Shaping a minibinder against a DNA-deoxyinosine glycosylase

A surface built from loops and short helical stretches poses a mixed chemical problem: charges and polar groups need partners to replace the water they lose, while small nonpolar patches need covering. The target here, a DNA-deoxyinosine glycosylase from Lentisphaerota, offered such a surface to an 82-residue minibinder. All structures and effects on binding came from computation, and none was measured.

Target sequence: MVLVTHAFQPVYDADSRILILGTMPSPQSVKHGFYYSHPQNRFWPLLSALFHEPLPQTPEEKTALVLKHHLALWDVLAQCEINGAADASIRKPVPNDFTRVLHDTRIERIYTTGKAAHTLFQKHIASVIGRNAIYLPSTSPANQALYPWEKLLAAWQALLA

Starting binder: QNFPDGSPEAKKFAKKIFKEFDKLAKESDKELEELVKAAYKAYKSGKISLKEYQRRISELAWEYLGGLPAVMIELFKYFANQ

Structure prediction before any mutation:
Amino acid sequence: MVLVTHAFQPVYDADSRILILGTMPSPQSVKHGFYYSHPQNRFWPLLSALFHEPLPQTPEEKTALVLKHHLALWDVLAQCEINGAADASIRKPVPNDFTRVLHDTRIERIYTTGKAAHTLFQKHIASVIGRNAIYLPSTSPANQALYPWEKLLAAWQALLA
Amino acid sequence: QNFPDGSPEAKKFAKKIFKEFDKLAKESDKELEELVKAAYKAYKSGKISLKEYQRRISELAWEYLGGLPAVMIELFKYFANQ
Repeated sequence: MVLVTHAFQPVYDADSRILILGTMPSPQSVKHGFYYSHPQNRFWPLLSALFHEPLPQTPEEKTALVLKHHLALWDVLAQCEINGAADASIRKPVPNDFTRVLHDTRIERIYTTGKAAHTLFQKHIASVIGRNAIYLPSTSPANQALYPWEKLLAAWQALLA
Repeated sequence: QNFPDGSPEAKKFAKKIFKEFDKLAKESDKELEELVKAAYKAYKSGKISLKEYQRRISELAWEYLGGLPAVMIELFKYFANQ
């Protein structure tokens, strides 16, 4: 039985209008010290392409890009347990409390990246806050057989609306 | 210690990971099943290393299932102890 706790602070400021959520930082993101920071993750190249920005390298540069374009980053779960004897599902999910982020910002759209994040958001959070999330395909290189770069970029154009 | 990418040991463990995860994916999500097969094919063809294959499988588990399945945790523990 393994307890997993969310390792990062949310990234937002008062001008954030779009919230992007995954499930929880993967072990690789935690190892690399920031959201989506494994070198092969397409998230930062994707944002660079969408917003015509240089590829950010450091957590500070990544934070600056996110805030410059009125985005916010967080995840659905604050904590969960992974049961070695159970099926593939998350056990005892503890959602993050979105009250403060939603009060302190102008979030008008919420996106979930990945199917687990979308399912958990809709199940545990959507009715509590009265807001639905919109699904976006994962930026992981593992997803590229179904979402090669051009298709991924087309799907993520939604951020520009 | 990890096995060399082309070794019989590496191929055996990659295949075991594939069989167990493909079974779960078939019961869960059609996109997940296709992506698990694609990751294994990339490993078998030499396009990606064993380490990258394991990383992709772990990310798929996180993003589609919300965590690592118990059987995969046990396989990764066994692999790490070799």

At the start, binder D29 and E31 formed salt bridges with target K115, binder L35 lay against target N143, A145 and L146, and the binder's third helix ran from target H38 past S140 to A116. Each step altered the baseline, meaning the best design up to then.

The first step tried E to D at binder position 63, and predicted binding rose. Both residues, in the third helix, made backbone hydrogen bonds with target K115 and A116 and a hydrogen bond with S138. The shorter aspartate also packed against S138, suggesting a snugger fit. Elsewhere, binder E31 gained a hydrogen bond to target Y147, and binder E34 met target L146. D63 entered the baseline.

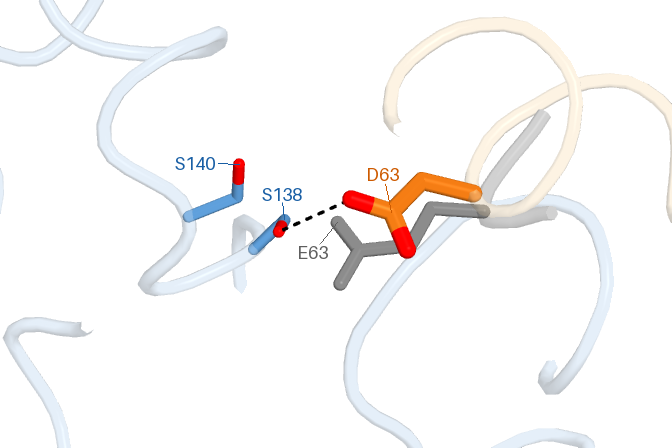
E to D at position 63 beside target S138 and S140, with the old side chain gray, the new one orange and target residues blue. Each close-up shows one of several predicted models, with close polar atoms joined by dashes; only those that persist from model to model count as bonds in the text.

On introducing Y to E at neighboring position 64, the model showed steady binding. Tyrosine had rested against target K115 and hydrogen-bonded to N143, whereas glutamate kept only the packing, forming no salt bridge. The ring thus seemed dispensable, but with no gain the baseline kept Y64.

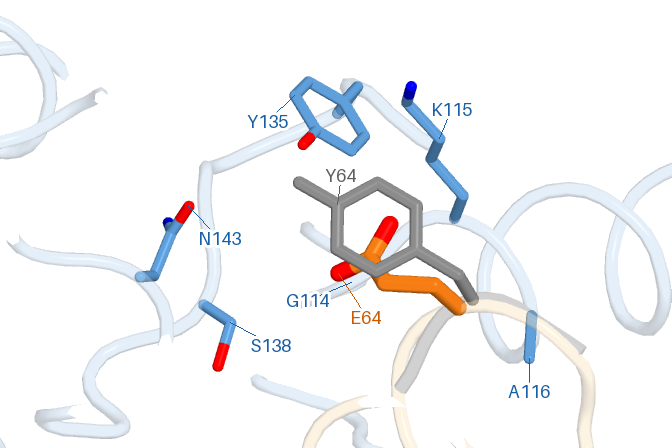
Y to E at position 64, with target residues including K115 and N143.

With L to Y at position 65, at the end of that helix, the binder was predicted to bind more loosely. Leucine had only grazed target A116, while tyrosine lay against A88. Binder E31 lost its bond to target Y147, but that had also happened harmlessly in the previous step, so the contacts left the decline unexplained. L65 stayed.

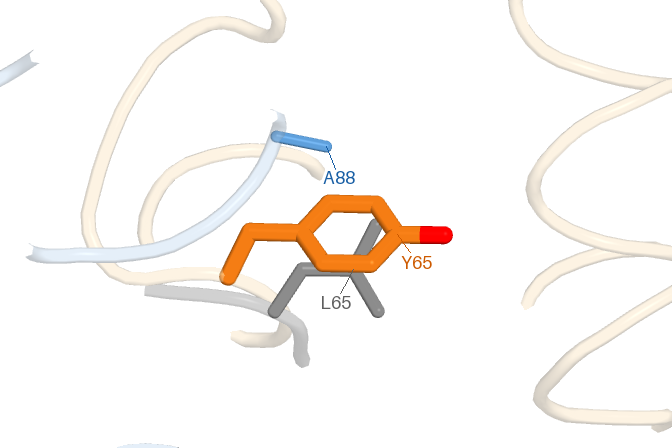
L to Y at position 65, near target A88.

Next came R to W at position 55, earlier in the third helix, and modelled binding rose. Arginine had touched target H38 and hydrogen-bonded to Q40. Tryptophan gave up that bond and spread across H38, Q40 and P141. Its broad ring probably suited the flat faces of histidine, an amide and proline better than a flexible cation did. W55 was carried forward.

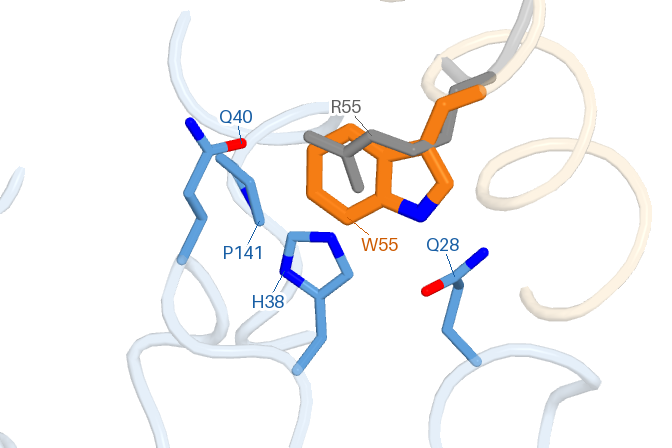
R to W at position 55, among target Q28, H38, Q40 and P141.

Introducing E to K at position 59, a turn further along, gave looser predicted binding. Glutamate had hydrogen-bonded to target S140, whereas lysine merely rested against it, and binder D63 lost its packing on target S138. The serine hydroxyl apparently preferred a carboxylate partner, and the replacement was dropped.

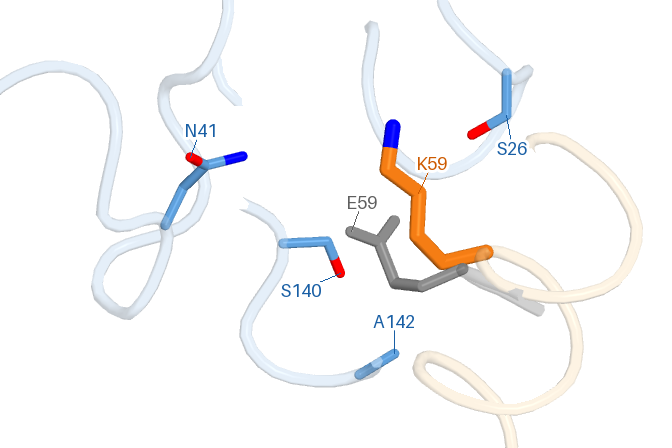
E to K at position 59, with target S26, N41, S140 and A142.

Once L to I at position 24, E to D at 31, L to Q at 35 and L to P at 68 were made together, the binder was expected to bind more loosely. In the first helix, I24 lost leucine's contact with target A88. In the second, D31 kept the bridge to target K115 but not the bond to Y147, while Q35 traded some nonpolar packing for hydrogen bonds to N143 and A145. Loop residue 68 only brushed target I82 either way. No single replacement could be blamed, and none was kept.

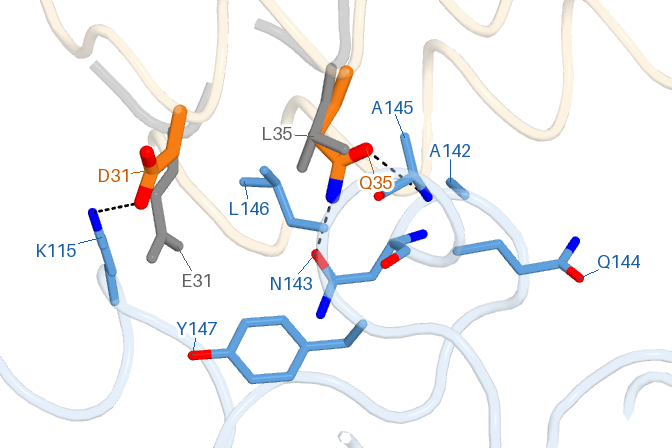
L to Q at position 35 and E to D at 31, with target K115 and the stretch from A142 to Y147.

The next step tried D to Q at loop position 29, and binding dropped in the model. Aspartate had paired with target K115, but neutral glutamine found no lasting partner. The binder shifted, and its P69 and A70 lost contact with target A88 and G84, respectively. This suggested that the salt bridge helped position the whole binder. D29 remained.

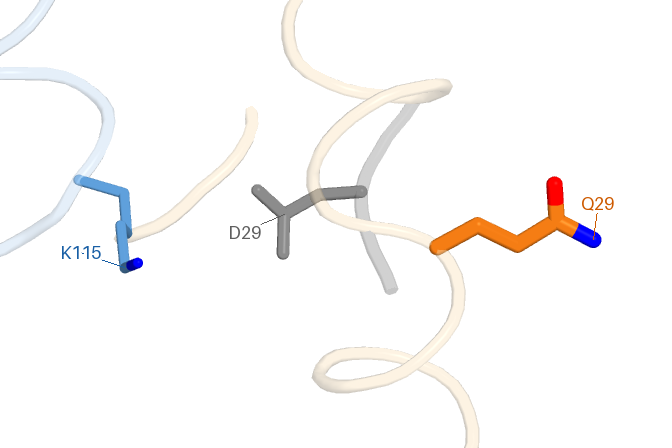
D to Q at position 29, beside target K115.

Introducing W to I at position 62, in the third helix, left predicted binding steady. Tryptophan had leaned on target P27, and isoleucine leaned on S26 instead, while binder E59 gained a hydrogen bond to that serine. A smaller hydrophobic group evidently sufficed, though the baseline retained W62.

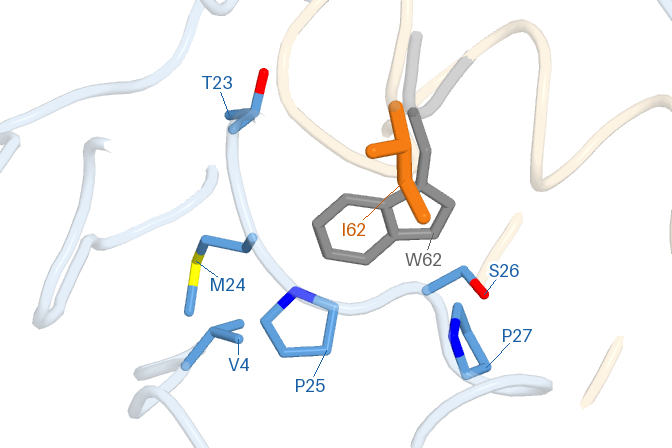
W to I at position 62, with target residues including S26 and P27.

With W to R at position 55, W to Y at 62, D to F at 63 and L to F at 65, the binder was predicted to bind far more loosely. The model could no longer place it reliably, so there were no new contacts to read. Losing the W55 packing and putting a bulky ring where D63 had bonded to target S138 were plausible causes, but neither was isolated here. The set was discarded.

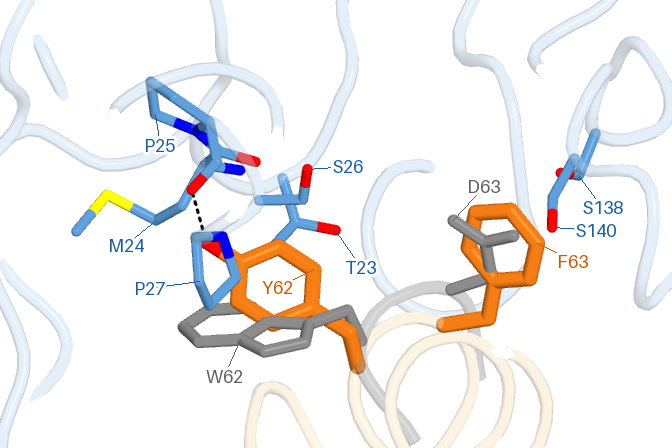
D to F at position 63 and W to Y at 62, with target residues including P27, S138 and S140.

Then came R to W at position 56, also in the third helix, and computed binding rose. Arginine had touched only target A142, whereas tryptophan covered P141, A142 and Q144. Proline and alanine offer no charge to an arginine, so the ring probably helped by burying more nonpolar surface. W56 joined the baseline.

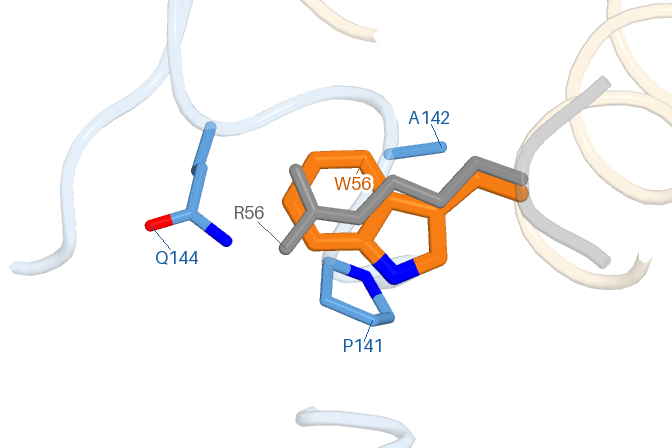
R to W at position 56, against target P141, A142 and Q144.

Introducing E to D at position 20, in the first helix, gave looser modelled binding. Neither residue made lasting contact with the target, although binder W62 changed partners and binder A70 left target G84. Aspartate's poorer tendency to form helices might have mattered, but the contacts gave no clear reason. E20 stayed.

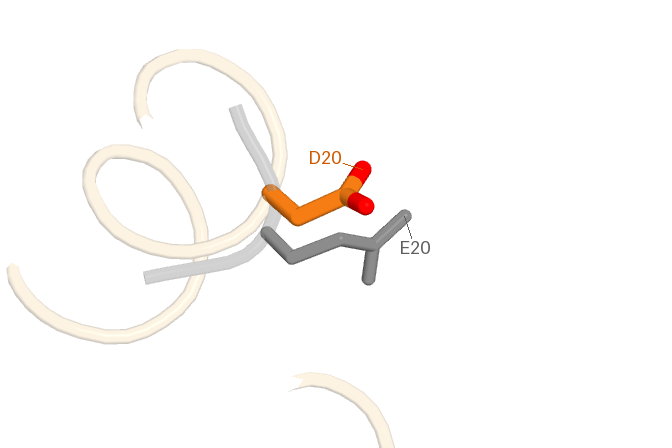
E to D at position 20, with no target residue near enough to draw.

Once A to S was made at position 70, at the start of the fourth helix, the binder was expected to bind as before. Alanine had sat against target G84 and A85. Serine instead hydrogen-bonded to the backbone of A86 and touched A86 and D87. One modest loop contact seemed to replace another, and A70 was retained.

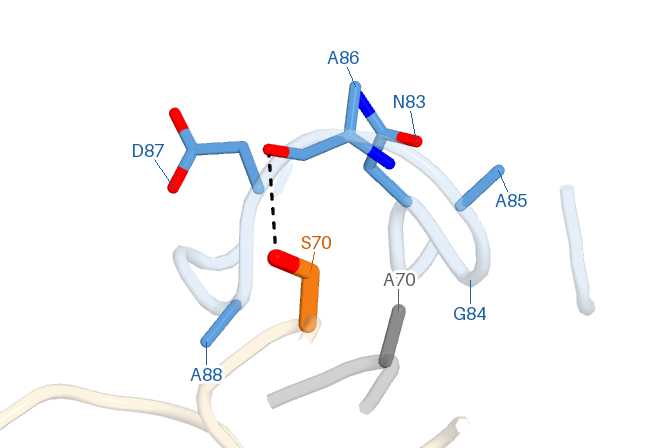
A to S at position 70, along the target loop from N83 to A88.

The following step combined E to I at position 34, E to D at 52, E to D at 59 and F to Y at 79, and predicted binding rose. In the second helix, I34 packed against target L146, which glutamate had only skimmed, a natural hydrophobic pairing. In the third, D52 lost the hydrogen bond to target Q40, while D59 preserved the bond and packing with S140. Position 79, in the fourth helix, had no lasting target contact either way. Credit belonged to the group, and all four were carried forward.

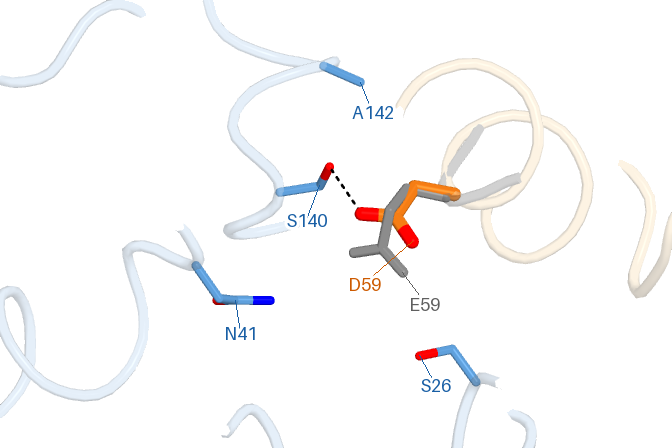
E to D at position 59, with target S26, N41, S140 and A142.

Introducing D to E at loop position 29 gave far looser predicted binding. Despite keeping the charge, glutamate lost the bridge to target K115. The binder shifted, and its A70 came away from target G84 and A85. Since glutamine had also lost this bridge, aspartate's short reach appeared to matter, and charge alone was not enough. The baseline kept D29.

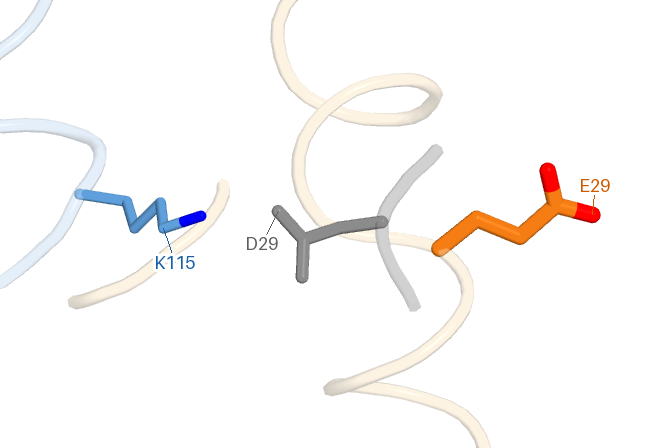
D to E at position 29, beside target K115.

With A to S at position 70 made on the newer baseline, the binder was predicted to bind as before. Alanine had touched target G84 and A85, while serine touched only A85, without its earlier hydrogen bond. Either small residue seemed acceptable, and A70 stayed.

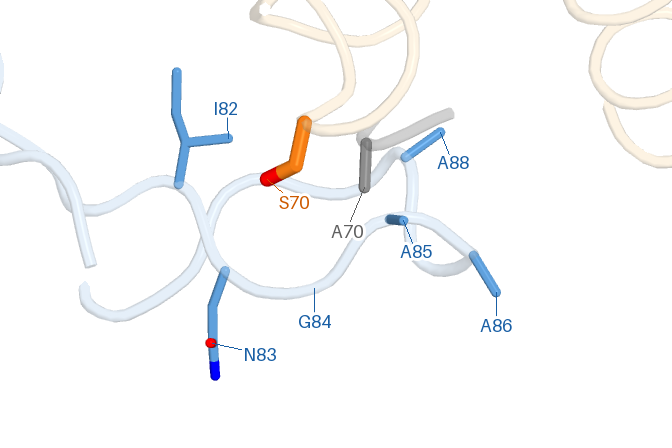
A to S at position 70, with target residues including G84 and A85.

The best design carried I34, D52, W55, W56, D59, D63 and Y79. It was predicted to bind far better than the start, with a confidently modelled interface.

Final binder: QNFPDGSPEAKKFAKKIFKEFDKLAKESDKELEILVKAAYKAYKSGKISLKDYQWWISDLAWDYLGGLPAVMIELFKYYANQ

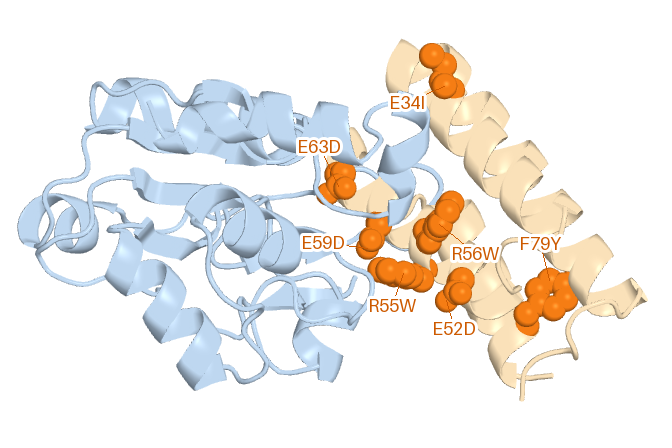
The whole final complex, with the target pale blue, the binder pale orange and side chains differing from the start as orange spheres.

For this target, the predictions favored acids at binder positions 29 and 31 facing target K115, specifically aspartate at 29. They favored carboxylates at binder 59 and 63 for target S140 and S138, the shorter one at 63, and tryptophans at binder 55 and 56 over target H38, Q40, P141 and A142. The favored design also placed hydrophobic side chains at binder 34 and 35 against target L146, though neither was tested alone, and a small residue at 70 beside target A85. Binder positions 62 and 64 tolerated the alternatives tried singly. The predictions argued against longer side chains at 29, lysine at 59, tyrosine at 65, aspartate at 20, and loading 63 and 65 with aromatic rings while removing the tryptophans at 55 and 62.